Changing a minibinder against a DUF1993 domain-containing protein

The target was a DUF1993 domain-containing protein.

Target sequence: MTPTLYTHSVPVLKQMLTALKAILAQAADHAAAKSIEPDAFLQARLAPDMFPLLKQVQIAADFARGIAARLAGVEVPKFEGHEKSFADLDTLLAQTLAFLDSVDAARFAGKETAEIVLRPGTPKEKKLSGQAYLAHYGLPQFFFHVTTAYALLRHNGLPIGKRDFMGAY

Starting binder sequence: NRAVELMEDYIDRNGGEEWSPERIKRLAKEFLAGLEDFKRERRRAGLSSGSGSSEEQDRLVRLYLIKFFA

All structures and outcomes described here were predicted by computation, and none was measured.

In trial 1, A70K was favored by the calculation and gave the new parent sequence. Ala70, at the binder's C-terminus, had only grazed the target's Gln43, Arg45 and Lys55, whereas Lys70 made a backbone hydrogen bond to Lys55. Such a bond needs no particular side chain, so lysine may have helped indirectly, by positioning the tail.

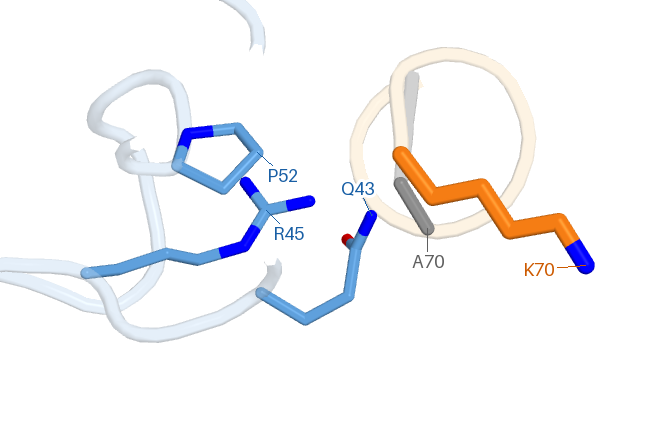
A70K near target Gln43, Arg45 and Pro52, with the old side chain gray, the new one orange and target residues blue. These views use one predicted model apiece and draw its polar contacts as dashes; the description keeps to bonds found in a majority of the models.

Trial 2, N14L+G15L+I66Q+K70D, was strongly disfavored. In the parent sequence, Asn14 of the first helix hydrogen-bonded to the target backbone at Asp49 and Phe51, and Ile66 of the third helix rested against target Pro48. Leucine cannot make side-chain hydrogen bonds, but the variant had no reliable placement, so the cause remained open.

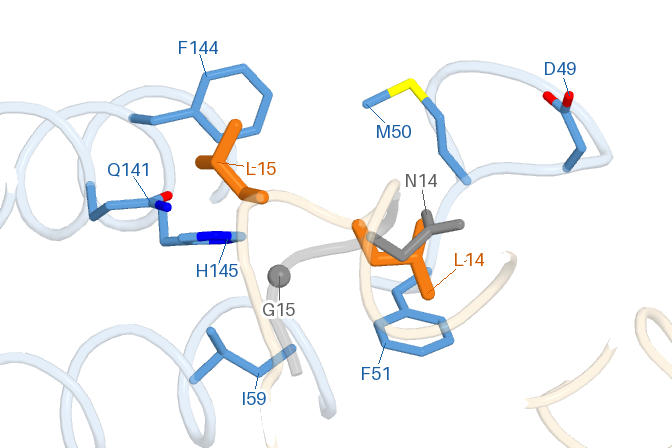
N14L+G15L overlaid on the parent pose, near target Asp49, Phe51 and Ile59.

The calculation strongly disfavored G16Q in trial 3. In the loop after the first helix, Gln16 packed against target Ile59, which glycine had only brushed. However, binder Glu17 lost its hydrogen bond to target Gln141, and binder Arg23 its packing on target Glu80. In this sequence, the added side chain apparently displaced useful contacts.

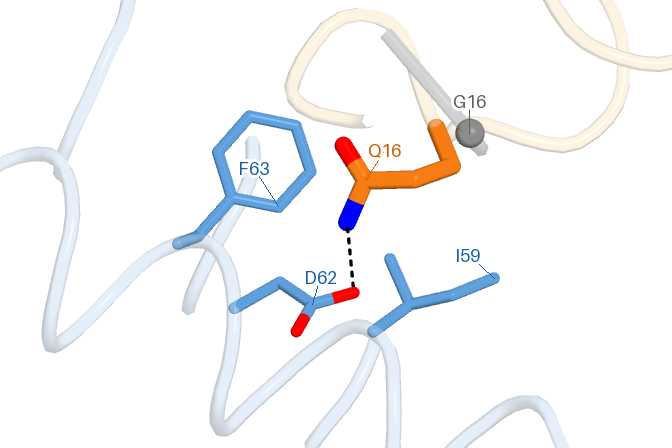
G16Q near target Ile59, Asp62 and Phe63.

In trial 4, D12Q+N14S+G15E was heavily disfavored and gave no dependable complex. The changes removed the charge behind binder Asp12's salt bridges to target Arg119 and Lys124, shortened residue 14, and put an acid near the target's nonpolar Ile59 and Phe63. Any of these could have been costly.

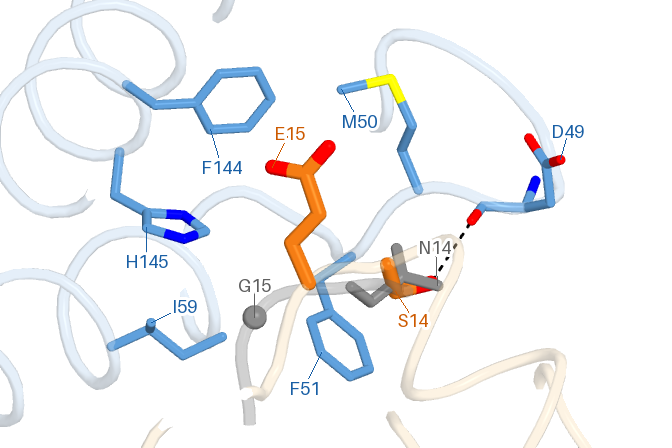
N14S+G15E near target Asp49, Phe51 and Ile59.

Trial 5 combined N14Y+F69V+K70I and was strongly disfavored, leaving the binder's position uncertain. Binder Asn14 and Phe69 had both packed against target Phe51, so enlarging one while shrinking the other may have spoiled the fit around that ring.

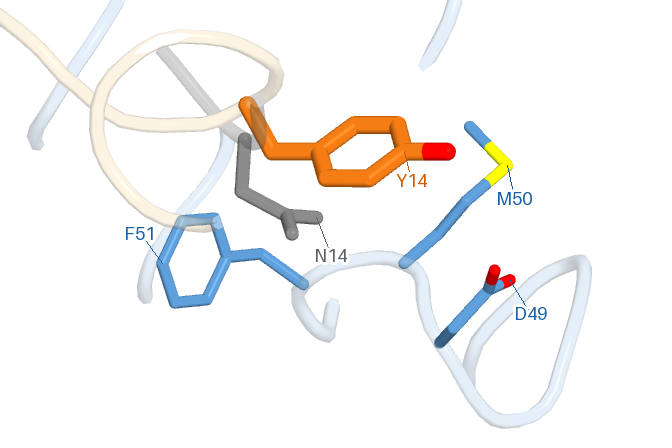
N14Y near target Asp49, Met50 and Phe51.

R23G was disfavored by the calculation in trial 6. From the second helix, Arg23 had packed against target Glu80 and hydrogen-bonded to its backbone, while glycine made no lasting contact. Binder Arg26 also lost its salt bridge to Glu80, and binder Trp19 traded its hydrogen bond to target Asp62 for packing on target Phe79. Arg23 thus seemed to support its neighbors' contacts too.

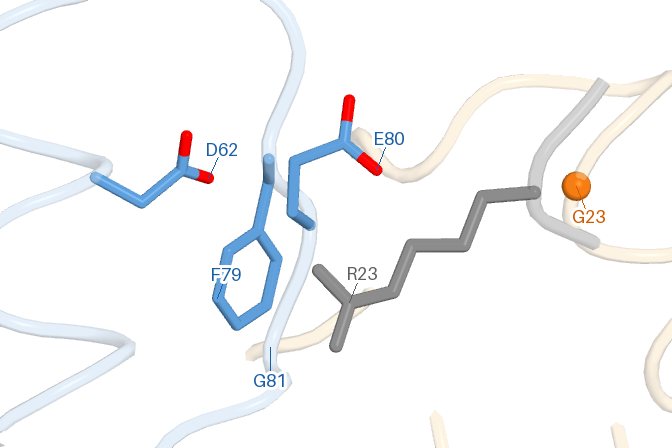
R23G near target Asp62, Phe79 and Glu80.

In trial 7, Y10W+G15M+A28K was favored, and all three changes entered the parent sequence. Trp10, in the first helix, kept tyrosine's packing on target Asp49 and Phe51 and added Met50. Met15 packed against target Ile59 and Phe63, which glycine had scarcely reached, and made a backbone hydrogen bond to target Gln141. Residue 28 had no steady contact before or after.

Binder Glu17 exchanged its bond to Gln141 for a backbone hydrogen bond to target Tyr137, and binder Arg23 exchanged its bond to target Glu80 for a salt bridge to target Asp62. Binder Asn14 lost its bond to the Phe51 backbone. Better coverage of nonpolar surface plausibly explained the gain, although no change was tested alone.

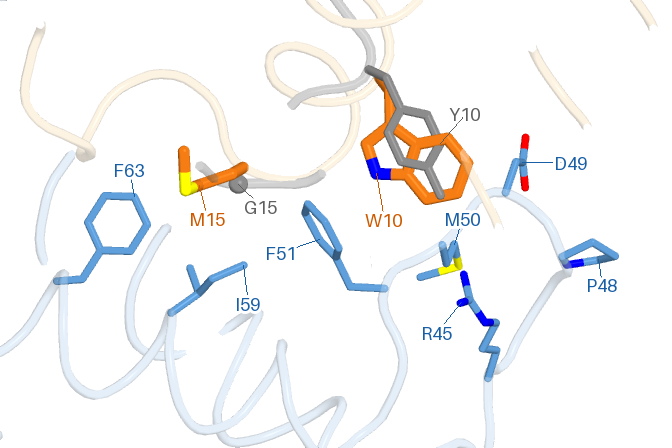
Y10W+G15M near target Met50, Phe51, Ile59 and Phe63.

Trial 8, W10Y+W19Y+R23K+I66Y, was strongly disfavored, with no reliable pose. Binder Trp19 had both packed on target Ile59 and hydrogen-bonded to target Asp62, which also paired with binder Arg23. Tyrosine and lysine preserve aromatic character and charge, but perhaps not the geometry of those contacts.

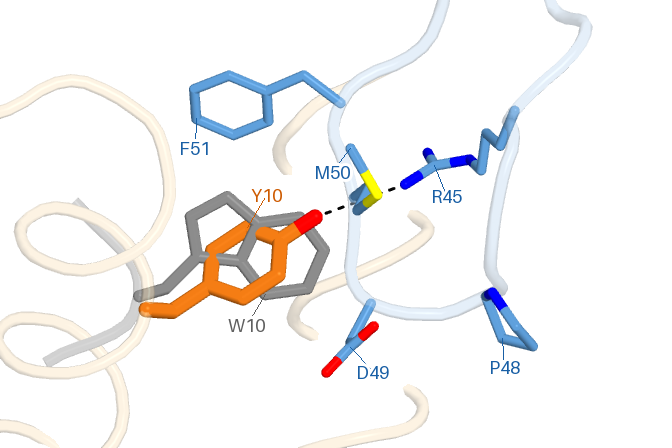
W10Y near target Asp49, Met50 and Phe51.

The calculation heavily disfavored W10Y+M15G+G16A+W19Y in trial 9. Tyr10 gained a hydrogen bond to target Arg45 but no longer packed on target Met50, and Gly15, Ala16 and Tyr19 only skimmed the surface. Binder Asn14 and Glu17 recovered their earlier hydrogen bonds, while the links from Glu17 to target Tyr137 and from binder Arg23 to target Asp62 disappeared. The recovered bonds apparently could not offset a loosely packed loop.

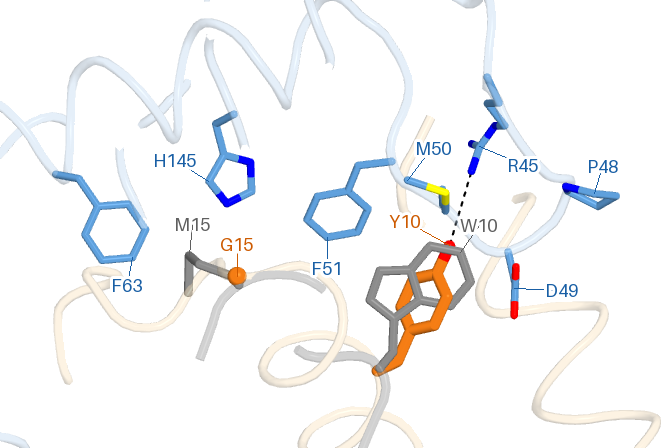
W10Y+M15G near target Arg45, Met50, Phe51 and Phe63.

In trial 10, M15W+G16E+E17D+R23D was strongly disfavored, and the binder could not be placed with confidence. Asp23 would face target Asp62 with a like charge where arginine had formed a salt bridge, and tryptophan may have been too bulky for the site of Met15.

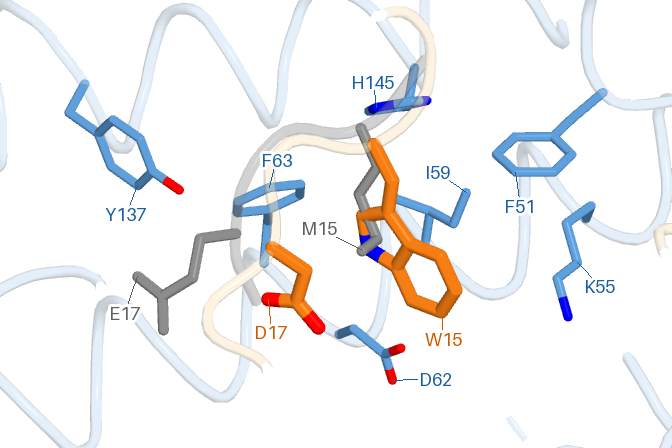
M15W+E17D near target Ile59, Phe63 and Tyr137.

D12T+I66E+K70N, in trial 11, was strongly disfavored and produced no trustworthy complex. Threonine could not keep Asp12's salt bridge to target Arg119, and glutamate put a charge where Ile66 had met target Pro48. Both were plausible costs.

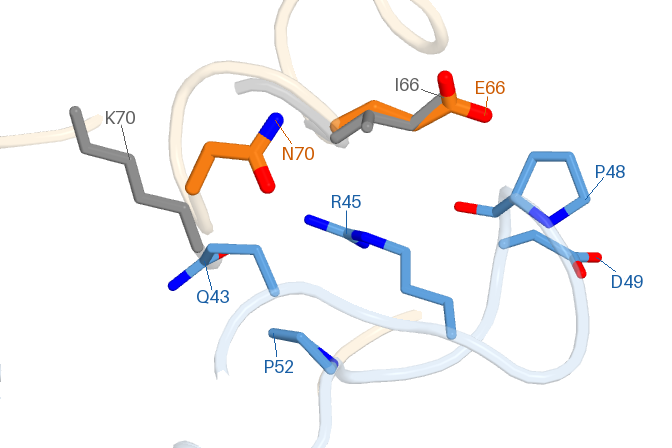
I66E+K70N overlaid on the parent pose, near target Gln43, Arg45 and Pro48.

Trial 12, W10F+E17D+K70A, was disfavored by a wide margin. Each side chain became smaller, possibly drawing residue 10 away from target Met50 and residue 17 away from target Arg119, but there was no reliable pose to confirm this.

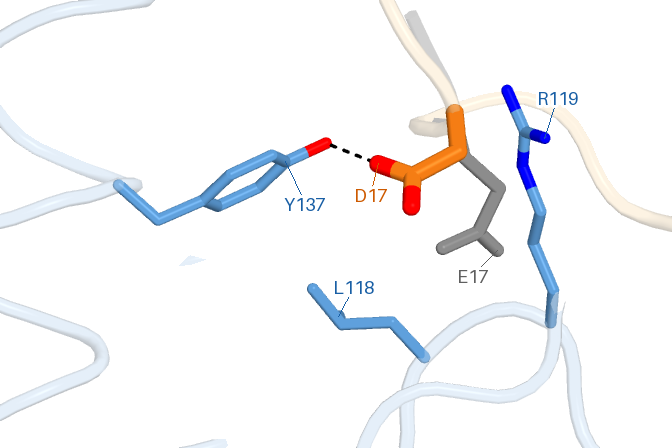
E17D near target Leu118, Arg119 and Tyr137.

In trial 13, the calculation strongly disfavored D12N+E17L+W19Y+I66V and found no convincing placement. The binder gave up both acids that had contacted target Arg119, along with the indole that had bonded to target Asp62, so poorer polar pairing may have contributed.

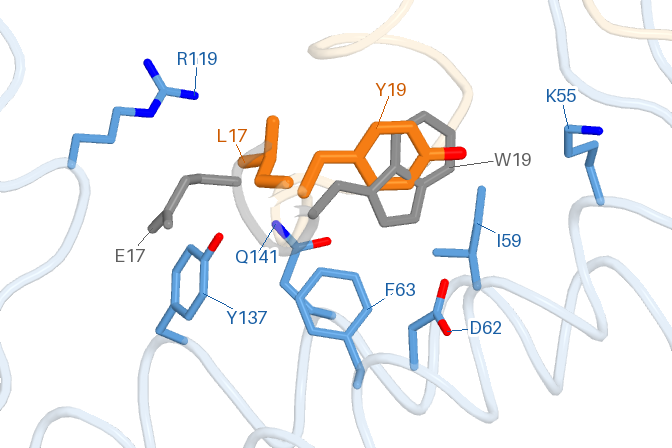
E17L+W19Y overlaid on the parent pose, near target Asp62, Arg119 and Tyr137.

Trial 14 tested M15N alone, and it was strongly disfavored. Asn15 still packed on target Phe63 and hydrogen-bonded to target Gln141, but the packing on target Ile59 was gone, as was binder Glu17's bond to target Tyr137. This suggested that methionine's long, flexible, nonpolar side chain helped seat the loop.

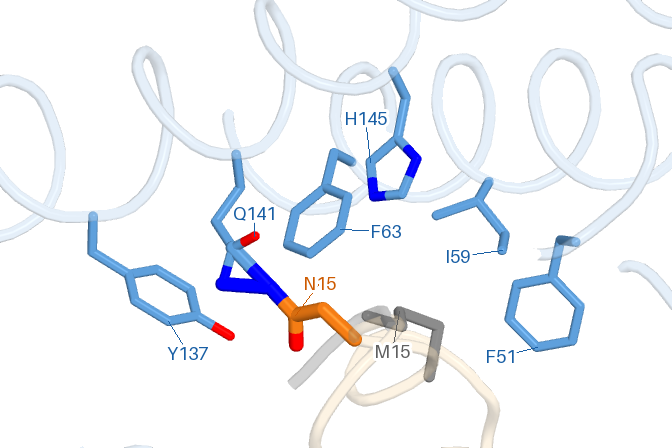
M15N near target Ile59, Phe63 and Gln141.

W10Y+R23K+K70A was heavily disfavored in trial 15, and its pose was uncertain. As in trial 8, the smaller ring may have covered target Met50 less well, and lysine may not have reached both target Asp62 and the Phe79 backbone as arginine had.

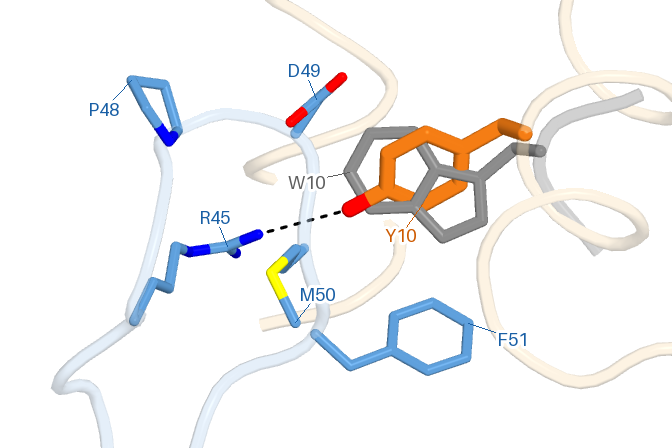
W10Y near target Asp49, Met50 and Phe51.

In trial 16, V4L+M7F+G16Q+R59E was favored by the calculation and became the parent sequence. Gln16 hydrogen-bonded to target Gln141, which glycine had only brushed. The binder's helical positions 4, 7 and 59 made no steady target contact before or after, though they may have affected its fold. G16Q had been strongly disfavored in trial 3, where it lay against target Ile59. Met15 now occupied that surface and may have redirected the glutamine, but the gain could not be assigned to one change.

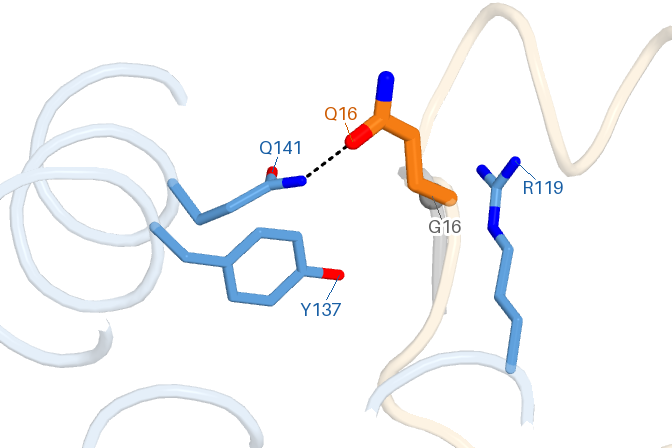
G16Q near target Arg119, Tyr137 and Gln141.

Trial 17, D12Y+E18L+R26Q+I66W, was strongly disfavored, with no dependable structure for the complex. Binder Asp12 had formed salt bridges with target Arg119 and Lys124, Glu18 with target Arg70, and Arg26 with target Glu80. Neutralizing all three probably contributed.

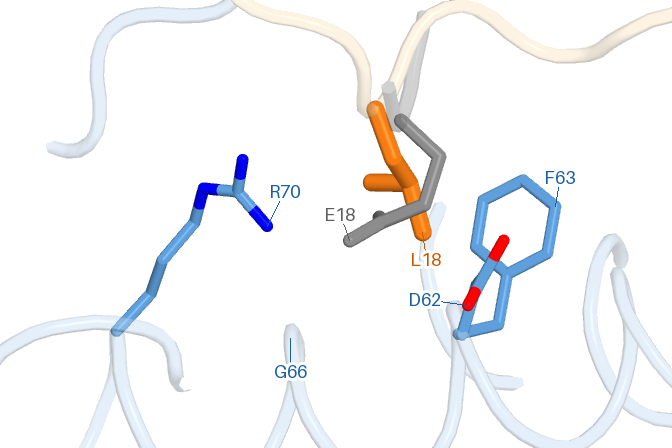
E18L near target Asp62, Phe63 and Arg70.

The calculation heavily disfavored E17L+E18D+R23L+R26A in trial 18 and could not settle on a pose. The second helix lost the arginines that had paired with target Asp62 and Glu80, and the shorter Asp18 may have fallen short of target Arg70.

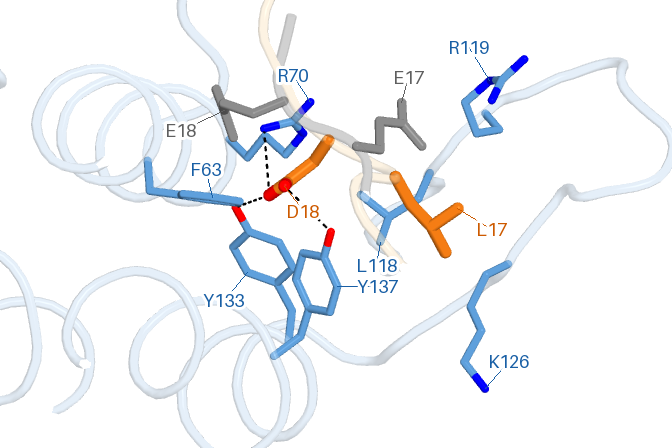
E17L+E18D near target Arg70, Arg119 and Tyr137.

In trial 19, W10Y+S54E+K70A was strongly disfavored. Ala70 kept the backbone hydrogen bond to target Lys55, and residue 54 remained without steady contact. Tyr10 hydrogen-bonded to target Arg45 and the Met50 backbone but lost its packing on Met50. In the binder loop, Met15 left target Ile59 and Phe63, while Gln16 lost its bond to target Gln141 and joined Trp19 in packing on target Phe51. This rearrangement may explain the result, although its trigger was not isolated.

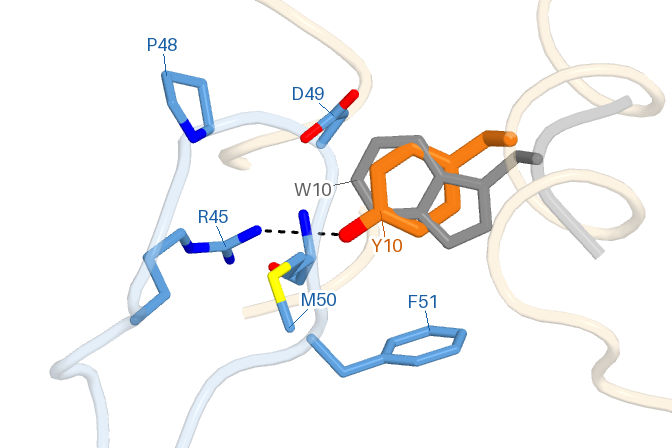
W10Y near target Arg45, Met50 and Phe51.

The best design came from trial 16 and was strongly favored over the start, with a confidently predicted interface. It carried V4L+M7F+Y10W+G15M+G16Q+A28K+R59E+A70K.

Final binder sequence: NRALELFEDWIDRNMQEEWSPERIKRLKKEFLAGLEDFKRERRRAGLSSGSGSSEEQDELVRLYLIKFFK

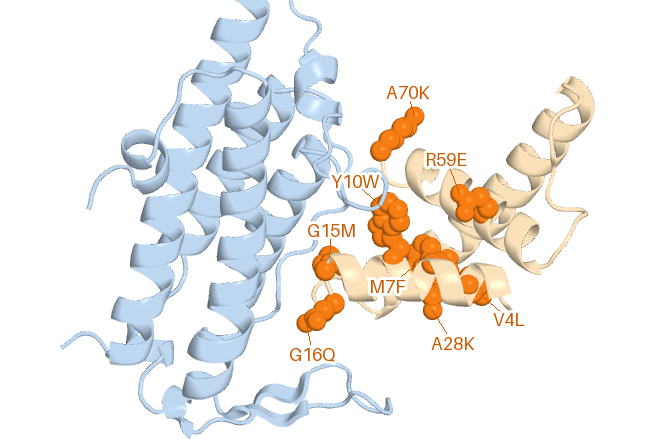
The final complex, with the target pale blue, the binder pale orange and side chains that differ from the start as orange spheres.

Against this target, the predictions favored nonpolar packing surrounded by matched charges. Single changes gave the clearest support to Met15 on target Ile59 and Phe63, Arg23 beside target Asp62 and Glu80, and lysine at binder position 70. Combined changes and modelled contacts pointed to Trp10, Asn14 and Phe69 around target Phe51, Ile66 on target Pro48, and Trp19 between target Ile59 and Asp62. They also suggested acids at binder positions 12, 17 and 18 for the target's Arg119, Lys124 and Arg70, and arginines at 13 and 26 for its Asp49 and Glu80.

Gln16 suited target Gln141 only in the later sequence containing Met15. The predictions argued against a short polar residue at binder position 15, removal of the side chain at 23, and combinations that shrank the aromatic residues or neutralized the salt bridges.